Nanobody replacements against a DUF2007 domain-containing protein

Target, a DUF2007 domain-containing protein from Bacteroidota: MENENWVKVFSSNQEYLVEITKSILQDEDIDAVIINKKDSAYLFGECELYVEKENALVALNLISKIESE

Starting nanobody binder, numbered sequentially: QVQLQESGGGLVQAGGSLRLSCAASGSISSIVWTGWYRQAPGKQRELLASILSDGTAVYADSVKDRFTISRDNAKNTVYLQINSLKPEDTAVYYCNSQDLYSPRGTEIYWGQGTQVTVSS

A model of the two together, with the target as the first chain:
């Protein structure tokens, strides 16, 4: 039940894509956390999306379906 | 852009083993994750296993006792060892991956697939 086991399932340099992806996961009852490494004054880096390890496979499956345009 | 190429499929007797490879080439920066799927005729594509950037492997319950995913970073290749094969494992096996470097920031790449056929 502990959420110490968070793993990165998506990364983008475009914050809005990470926010959309998080929303899709949360709509499926998957807790997701954004670590925004671009929120600093430097404006460099990536925005990363993490889920608990137990949800990683389901999350990756959902993320892979978004790309099927 | 990244290209993924699966290999290692073929015809194998029930109880046998194969090692599938997913080789990445092109403009690779940093692979966030690589996953293996399969699709049998008339069925939905099924996610079997993924290996994450920190080396963590996650598996579908249906295969966790028989399949092992691993990665060779020097070759940009992810392997799926598939053991104790059953006729029900017959399918086309695909890999997919997210690469960190992407002009669009969201590109997820798929291979063309490799056929695994398990005879009884």
């Amino acid at each position: 039940m502990e959420n110490e086991n968070w793993v990165k399932v998506f990364s983008s340099n475009q914050e809005y894509l990470v926010e959309i992806t998080k929303s899709i996961l949360q709509d499926e009852d998957i807790d997701a956390v954004i670590i925004n490494k671009k929120d600093s004054a430097y404006l460099f880096g990536e925005c990363e999306l993490y889920v608990e390890k137990e949800n990683a496979l389901v999350a990756l499956n959902l993320i892979s379906k978004i790309e099927s345009e | 852009q990244v290209q993924l190429q699966e290999s290692g499929g073929g015809l194998v007797q029930a109880g046998g083993s194969l090692r599938l490879s997913c080789a990445a080439s092109g403009s690779i920066s940093s692979i966030v994750w690589t996953g293996w799927y399969r699709q049998a005729p008339g069925k939905q594509r099924e996610l079997l296993a993924s290996i994450l950037s920190d080396g963590t492997a996650v598996y579908a319950d249906s295969v966790k006792d028989r399949f092992t995913i691993s990665r060779d970073n020097a070759k940009n290749t992810v392997y799926l060892q598939i053991n104790s094969l059953k006729p029900e494992d017959t399918a086309v096996y695909y890999c997919n991956s997210q690469d960190l470097y992407s002009p669009r920031g969201t590109e997820i790449y798929w291979g063309q697939g490799t056929q695994v056929t398990v005879s009884s």

Every structure and binding outcome here is predicted rather than measured.

1. Problem: Binder Ser53 grazes target Lys8, Gln98 packs on target Phe10 and hydrogen-bonds to the Ser11 backbone, and Leu100 meets target Glu46. Is S53D+Q98L+L100I predicted to harm binding? Solution: Yes, severely. No reliable pose emerges. Leucine cannot make the glutamine's hydrogen bond, but the cause is unresolved. The starting design remains the current lead.

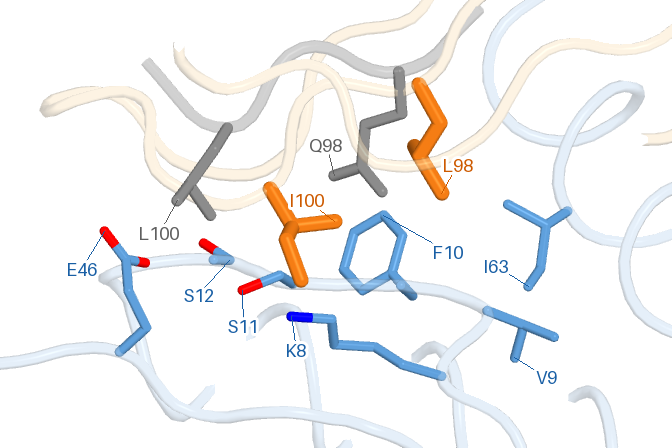
Q98L+L100I overlaid on the earlier pose near target Phe10, Ser11 and Glu46, with old side chains gray, new ones orange and target residues blue. Here and below, any dashes link polar atoms that lie close in one sampled model; only those that persist from model to model count as bonds in the text.

2. Problem: Binder Tyr101 has no steady contact, while Gln98 and Leu100 meet target Phe10, Ser11 and Glu46. Is Q98L+L100I+Y101D likely to gain or lose affinity? Solution: Likely to lose a great deal. Again the placement is uncertain, which casts suspicion on the shared pair of replacements in this setting.

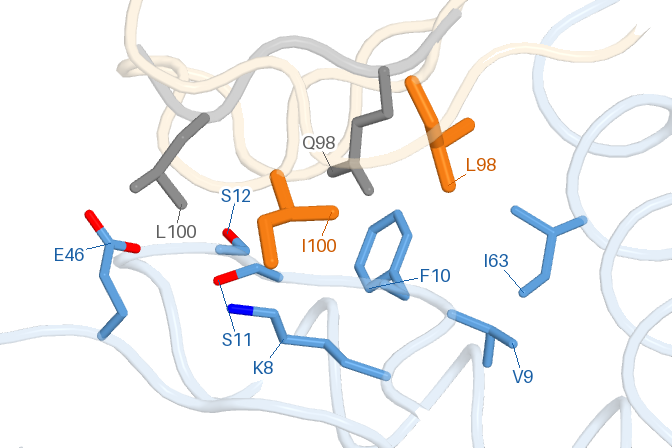
Q98L+L100I overlaid on the earlier pose near target Phe10, Ser11 and Glu46.

3. Problem: Binder Leu52 in CDR2 rests on target Val7, and Thr106 in CDR3 on target Phe10. How does L52Y+T106P affect affinity? Solution: Predicted affinity decreases sharply, with no dependable pose. Tyrosine may be too bulky beside Val7, though neither replacement is tested alone.

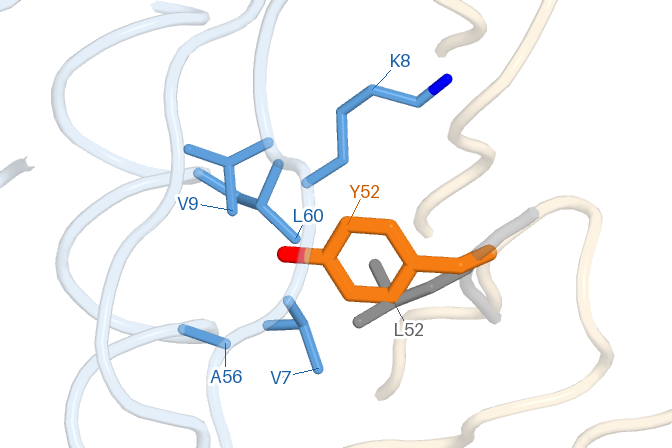
L52Y overlaid on the earlier pose near target Val7, Val9 and Leu60.

4. Problem: Binder Tyr59 brushes target Leu57, while Gln98 and Leu100 still meet target Phe10, Ser11 and Glu46. Is Y59I+Q98L+L100K worth making? Solution: Probably not; binding is predicted to fall steeply. Lysine could in principle pair with Glu46, but no trustworthy complex forms to show it.

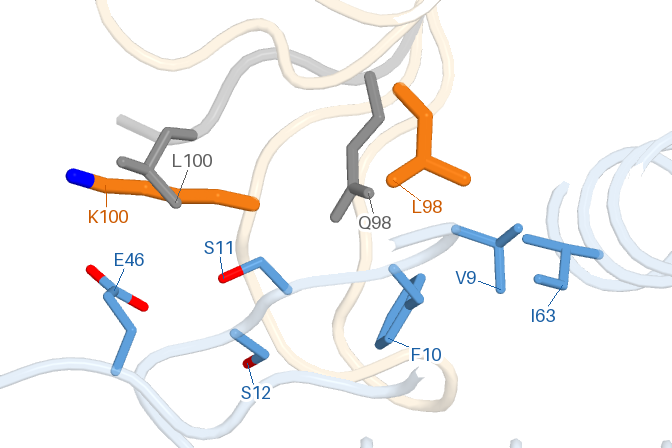
Q98L+L100K overlaid on the earlier pose near target Phe10, Ser12 and Glu46.

5. Problem: Binder Val58 lies against target Leu57, Leu100 against target Glu46, and Thr106 against target Phe10. Is V58I+L100I+T106P deleterious to binding? Solution: No; it is predicted to be advantageous and becomes the current lead. The longer Ile58 covers target Lys53, Ala56 and Leu57. Ile100 adds target Ser11 and Ser12, and Pro106 meets target Glu67. Broader packing and a proline-stiffened CDR3 may both contribute.

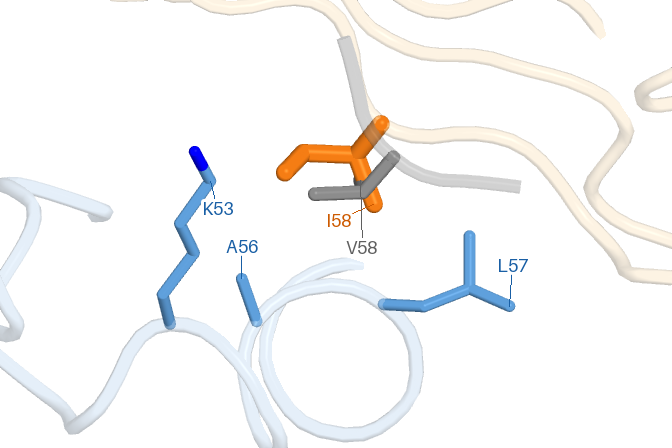
V58I beside target Lys53, Ala56 and Leu57.

6. Problem: In CDR1, binder Ser30 has no steady partner and Val32 touches target Lys8, Phe10 and Ser11. Binder Gln98 retains its Phe10 packing and Ser11 backbone bond. Will S30G+V32L+Q98L gain or lose affinity? Solution: It is likely to gain, and becomes the current lead. Gly30 stays free, Leu32 spans target Lys8, Val9 and Phe10, and Leu98 keeps Phe10, which binder Pro106 also reaches. Nonpolar packing around that ring plausibly outweighs the lost hydrogen bond.

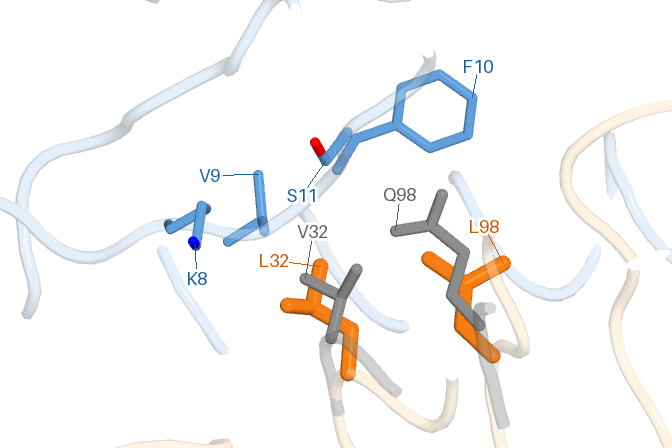
V32L+Q98L beside target Lys8, Val9, Phe10 and Ser11.

7. Problem: Binder Leu52 touches target Val7, and Ile108 rests on Ser64 and Glu67 in a target helix. What does L52M+I108F do to affinity? Solution: Predicted affinity drops heavily, and the binder has no clear placement. A rigid phenyl ring may crowd the helix, but this candidate cannot separate the two replacements.

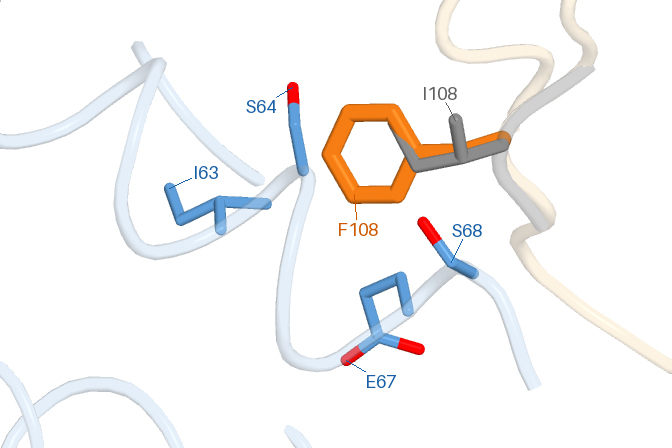
I108F overlaid on the earlier pose near target Ile63, Ser64 and Glu67.

8. Problem: Binder Leu32 covers target Lys8 through Phe10, Leu52 meets target Val7, and Ile108 meets target Ser64 and Glu67. Is L32M+L52S+I108T worthwhile? Solution: Probably not; a large loss of binding is expected. The pose shifts. Met32 keeps only Lys8, Ser52 loses Val7, and Thr108 gives up Glu67 while bonding to the Ser64 backbone. Binder Trp33 moves its backbone bond from target Val9 to Lys8. Reduced nonpolar packing probably lets the binder slip.

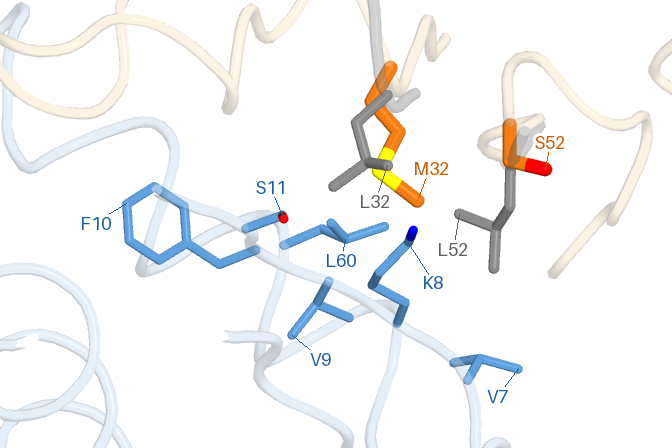
L32M+L52S beside target Val7, Lys8, Val9 and Phe10.

9. Problem: Binder Trp33 hydrogen-bonds to the target Val9 backbone and packs on Val9, Leu60 and Ile63, while binder Tyr59 skims target Leu57. Is W33H+Y59V detrimental? Solution: Yes, strongly so in the prediction. His33 keeps the bond but packs only on Leu60, Val59 still skims Leu57, and binder Asn96 loses its bond to target Ser64. The smaller ring probably underfills the space between the target's strand and helix.

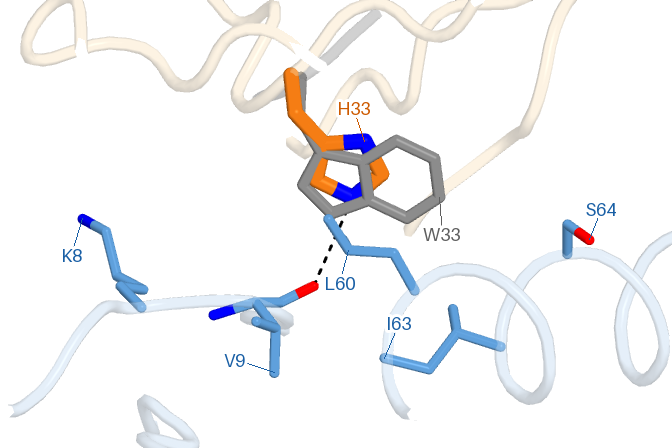
W33H beside target Val9, Leu60 and Ile63.

10. Problem: Binder Leu32 lies along target Lys8 through Phe10, Ile100 touches target Ser11, and Arg104 grazes target Gln14. Does L32I+I100L+R104K stand to gain or lose affinity? Solution: It is likely to lose substantially. No convincing pose remains to explain why. All three replacements conserve chemistry, so side-chain shape may matter here.

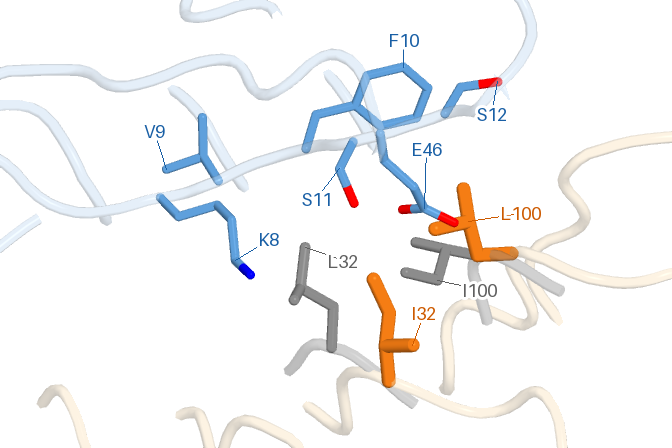
L32I+I100L overlaid on the earlier pose near target Lys8, Phe10 and Ser11.

11. Problem: Binder Ile58 now contacts target Leu57, and Leu98 contacts target Phe10. How does affinity respond to I58L+L98V? Solution: It decreases greatly in the prediction. Leu58 moves to target Lys53 and Ala56, while Val98 touches nothing consistently. Valine is probably too short to reach Phe10, making it the likelier cause.

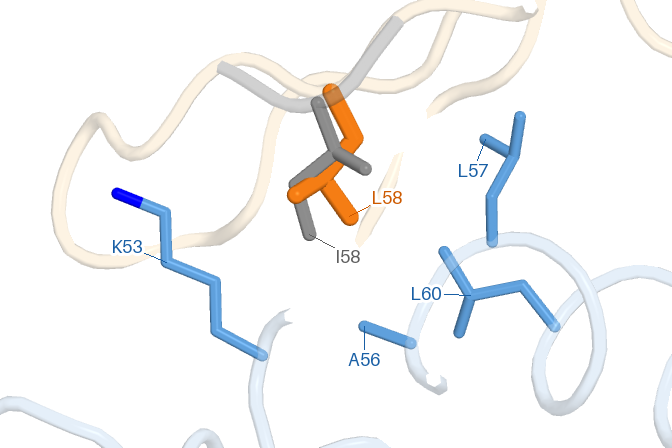
I58L beside target Lys53, Ala56 and Leu57.

12. Problem: Binder Leu32 packs on target Lys8 through Phe10, and Ser50 lightly touches target Leu57 and Leu60. Is L32F+S50P worth trying? Solution: Probably not; predicted binding falls markedly. Phe32 keeps the same partners and Pro50 settles onto both leucines, but binder Trp33 loses target Val9, backbone bond included, and Ile63. Either replacement could be displacing the tryptophan.

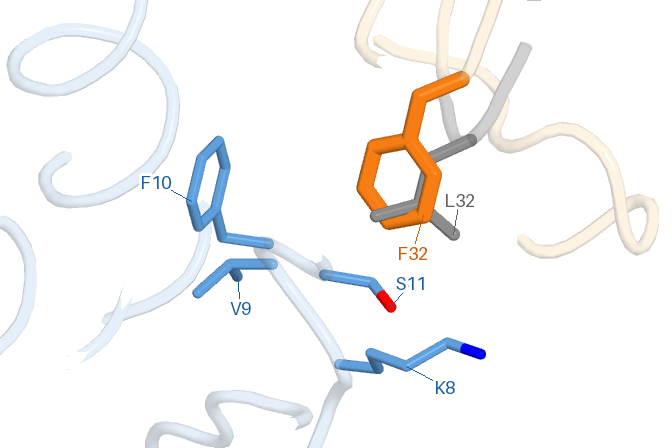
L32F beside target Lys8, Val9 and Phe10.

13. Problem: Binder Ile100 contacts target Ser11, and Pro106 contacts target Phe10 and Ser12. Does restoring the starting residues with I100L+P106T hurt binding? Solution: Yes, it is predicted to be deleterious. Leu100 keeps Ser11, and Thr106 keeps Phe10 and bonds to the Ser11 backbone. However, Thr106 misses Ser12, and binder Leu32 loses target Val9. Isoleucine and proline together may shape CDR3 more suitably.

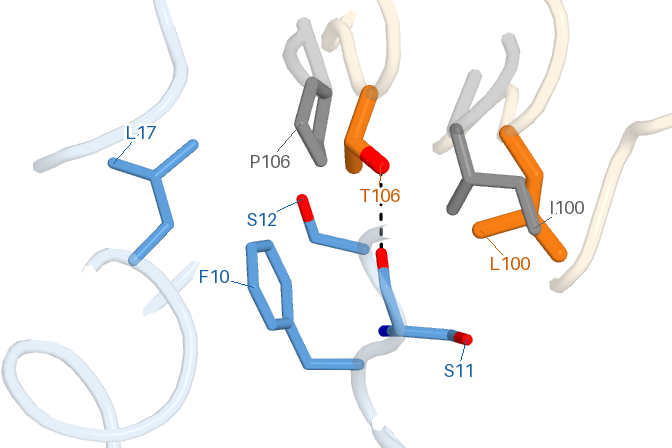
I100L+P106T beside target Phe10, Ser11 and Ser12.

14. Problem: Binder Ser53 has no steady contact, and Ile58 rests on target Leu57. Is S53D+I58L more likely to gain or lose affinity? Solution: Likely to gain, and it becomes the current lead. Asp53 forms a salt bridge with target Lys8, and Leu58 packs on target Lys53 and Ala56. The charge pair is a plausible source of the gain. Leu58 makes the same contacts as in candidate 11, strengthening the case against Val98 there.

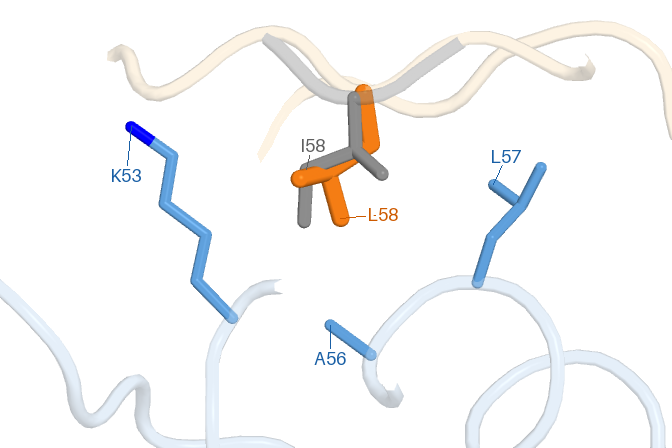
I58L beside target Lys53, Ala56 and Leu57.

15. Problem: Binder Leu52 sits on target Val7, and Tyr101 brushes target Glu46. What is the effect of L52M+Y101N on affinity? Solution: No discernible effect is predicted, so the current lead stays. Met52 keeps Val7 and adds target Leu60, while Asn101 has no steady partner. Flexible, nonpolar methionine seems an adequate substitute, which points toward Phe108 as the difficulty in candidate 7.

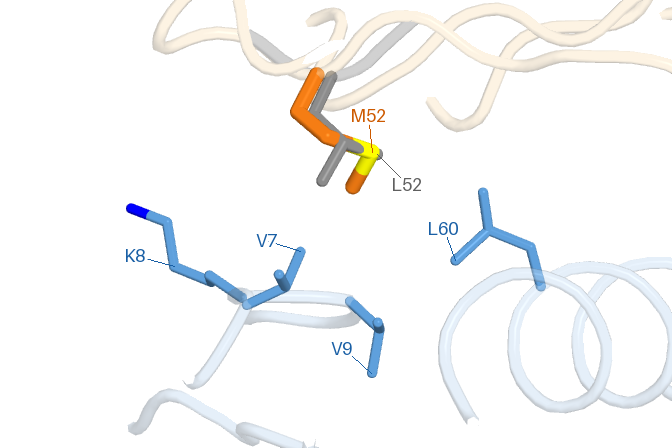
L52M beside target Val7, Val9 and Leu60.

16. Problem: Binder Tyr101 grazes target Glu46, Pro106 meets target Phe10 and Ser12, and Ile108 meets target Ser64 and Glu67. Would Y101R+P106W+I108L pay off? Solution: Probably not; binding is predicted to fall. Arg101 forms a salt bridge with Glu46, Trp106 reaches target Phe10, Leu17, Ile66 and Glu67, and Leu108 keeps only Ser64. Yet binder Tyr37 loses its hydrogen bonds to target Asn61 and Ser64. The added bulk may pry the framework from the helix.

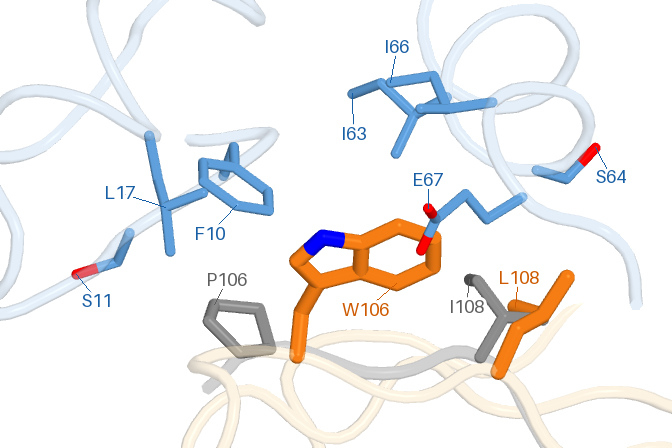
P106W+I108L beside target Phe10, Leu17, Ser64 and Glu67.

17. Problem: Binder Ser50 skims target Leu57 and Leu60, and Asp53 pairs with target Lys8. Is S50D+D53E deleterious to binding? Solution: Yes, a severe loss is predicted, without a reliable pose. Burying a carboxylate beside two leucines is probably costly, although the longer Glu53 could also fit poorly.

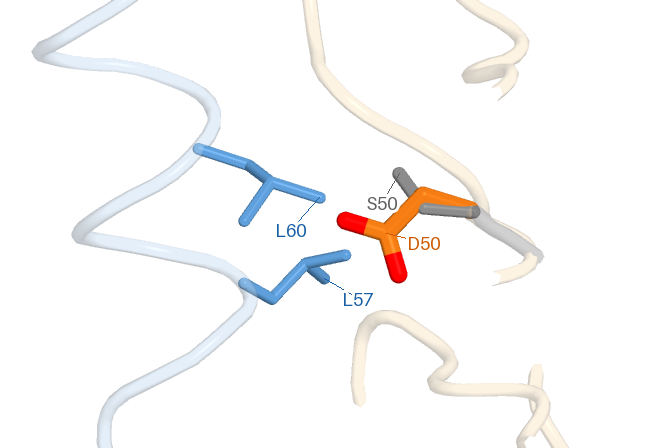
S50D overlaid on the earlier pose near target Leu57 and Leu60.

18. Problem: Binder Leu32 covers target Lys8 through Phe10, and Leu58 covers target Lys53 and Ala56. Should L32K+L58W gain or lose affinity? Solution: It is likely to lose heavily, and its placement is uncertain. Lys32 would bring like charge toward target Lys8, and Trp58 may be too large for the helix surface. Either could be responsible.

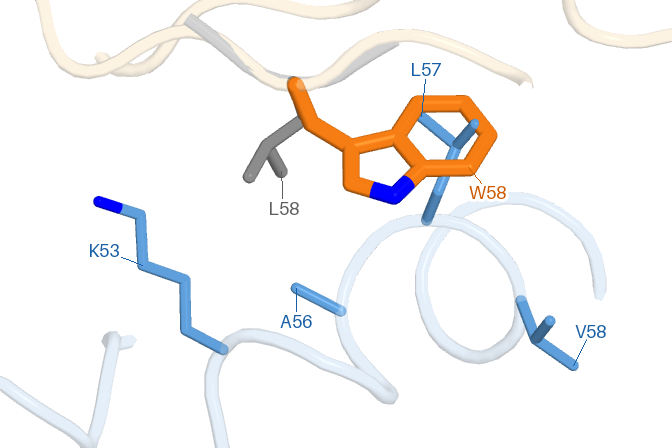
L58W overlaid on the earlier pose near target Lys53, Ala56 and Leu57.

The best design is candidate 14, carrying S30G+V32L+S53D+V58L+Q98L+L100I+T106P. It has a confidently modelled interface and is predicted to bind far better than the start.

Final sequence: QVQLQESGGGLVQAGGSLRLSCAASGSISGILWTGWYRQAPGKQRELLASILDDGTALYADSVKDRFTISRDNAKNTVYLQINSLKPEDTAVYYCNSLDIYSPRGPEIYWGQGTQVTVSS

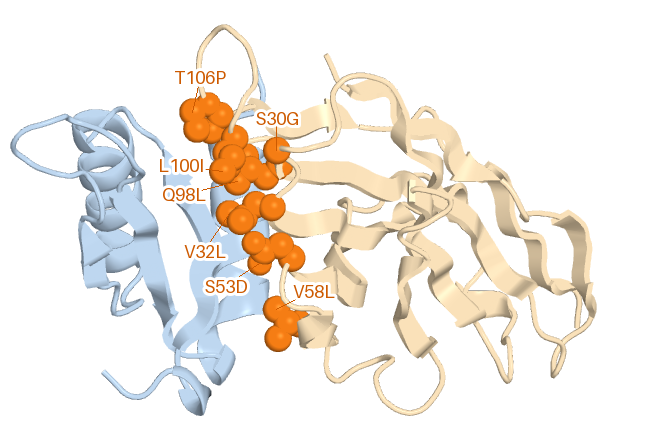
The final complex, with the target pale blue, the binder pale orange and side chains that differ from the start as orange spheres.

Against this target, the predictions favor nonpolar coverage of the strand from Val7 to Ser12. On the binder, that means leucine at 32 and 98 and proline at 106 around target Phe10, isoleucine at 100 on target Ser11, and leucine or methionine at 52 on target Val7. Aspartate at binder position 53 complements target Lys8.

They also favor preserving the binder's anchors. Trp33 bonds to the target Val9 backbone while reaching Leu60 and Ile63. Along the target helix, binder Tyr37 and Asn96 supply hydrogen bonds to Ser64, with Tyr37 also bonding to Asn61, while binder Leu47, Leu58 and Ile108 supply medium-sized aliphatic packing.

The predictions disfavor candidates with smaller side chains at binder positions 33, 52 or 98, aromatic rings at 32, 52, 58, 106 or 108, or charge at 32 or 50. These warnings are tentative because the replacements always come in groups. Context matters too: S53D+Q98L+L100I fares very poorly on the starting design, yet all three belong to the best one.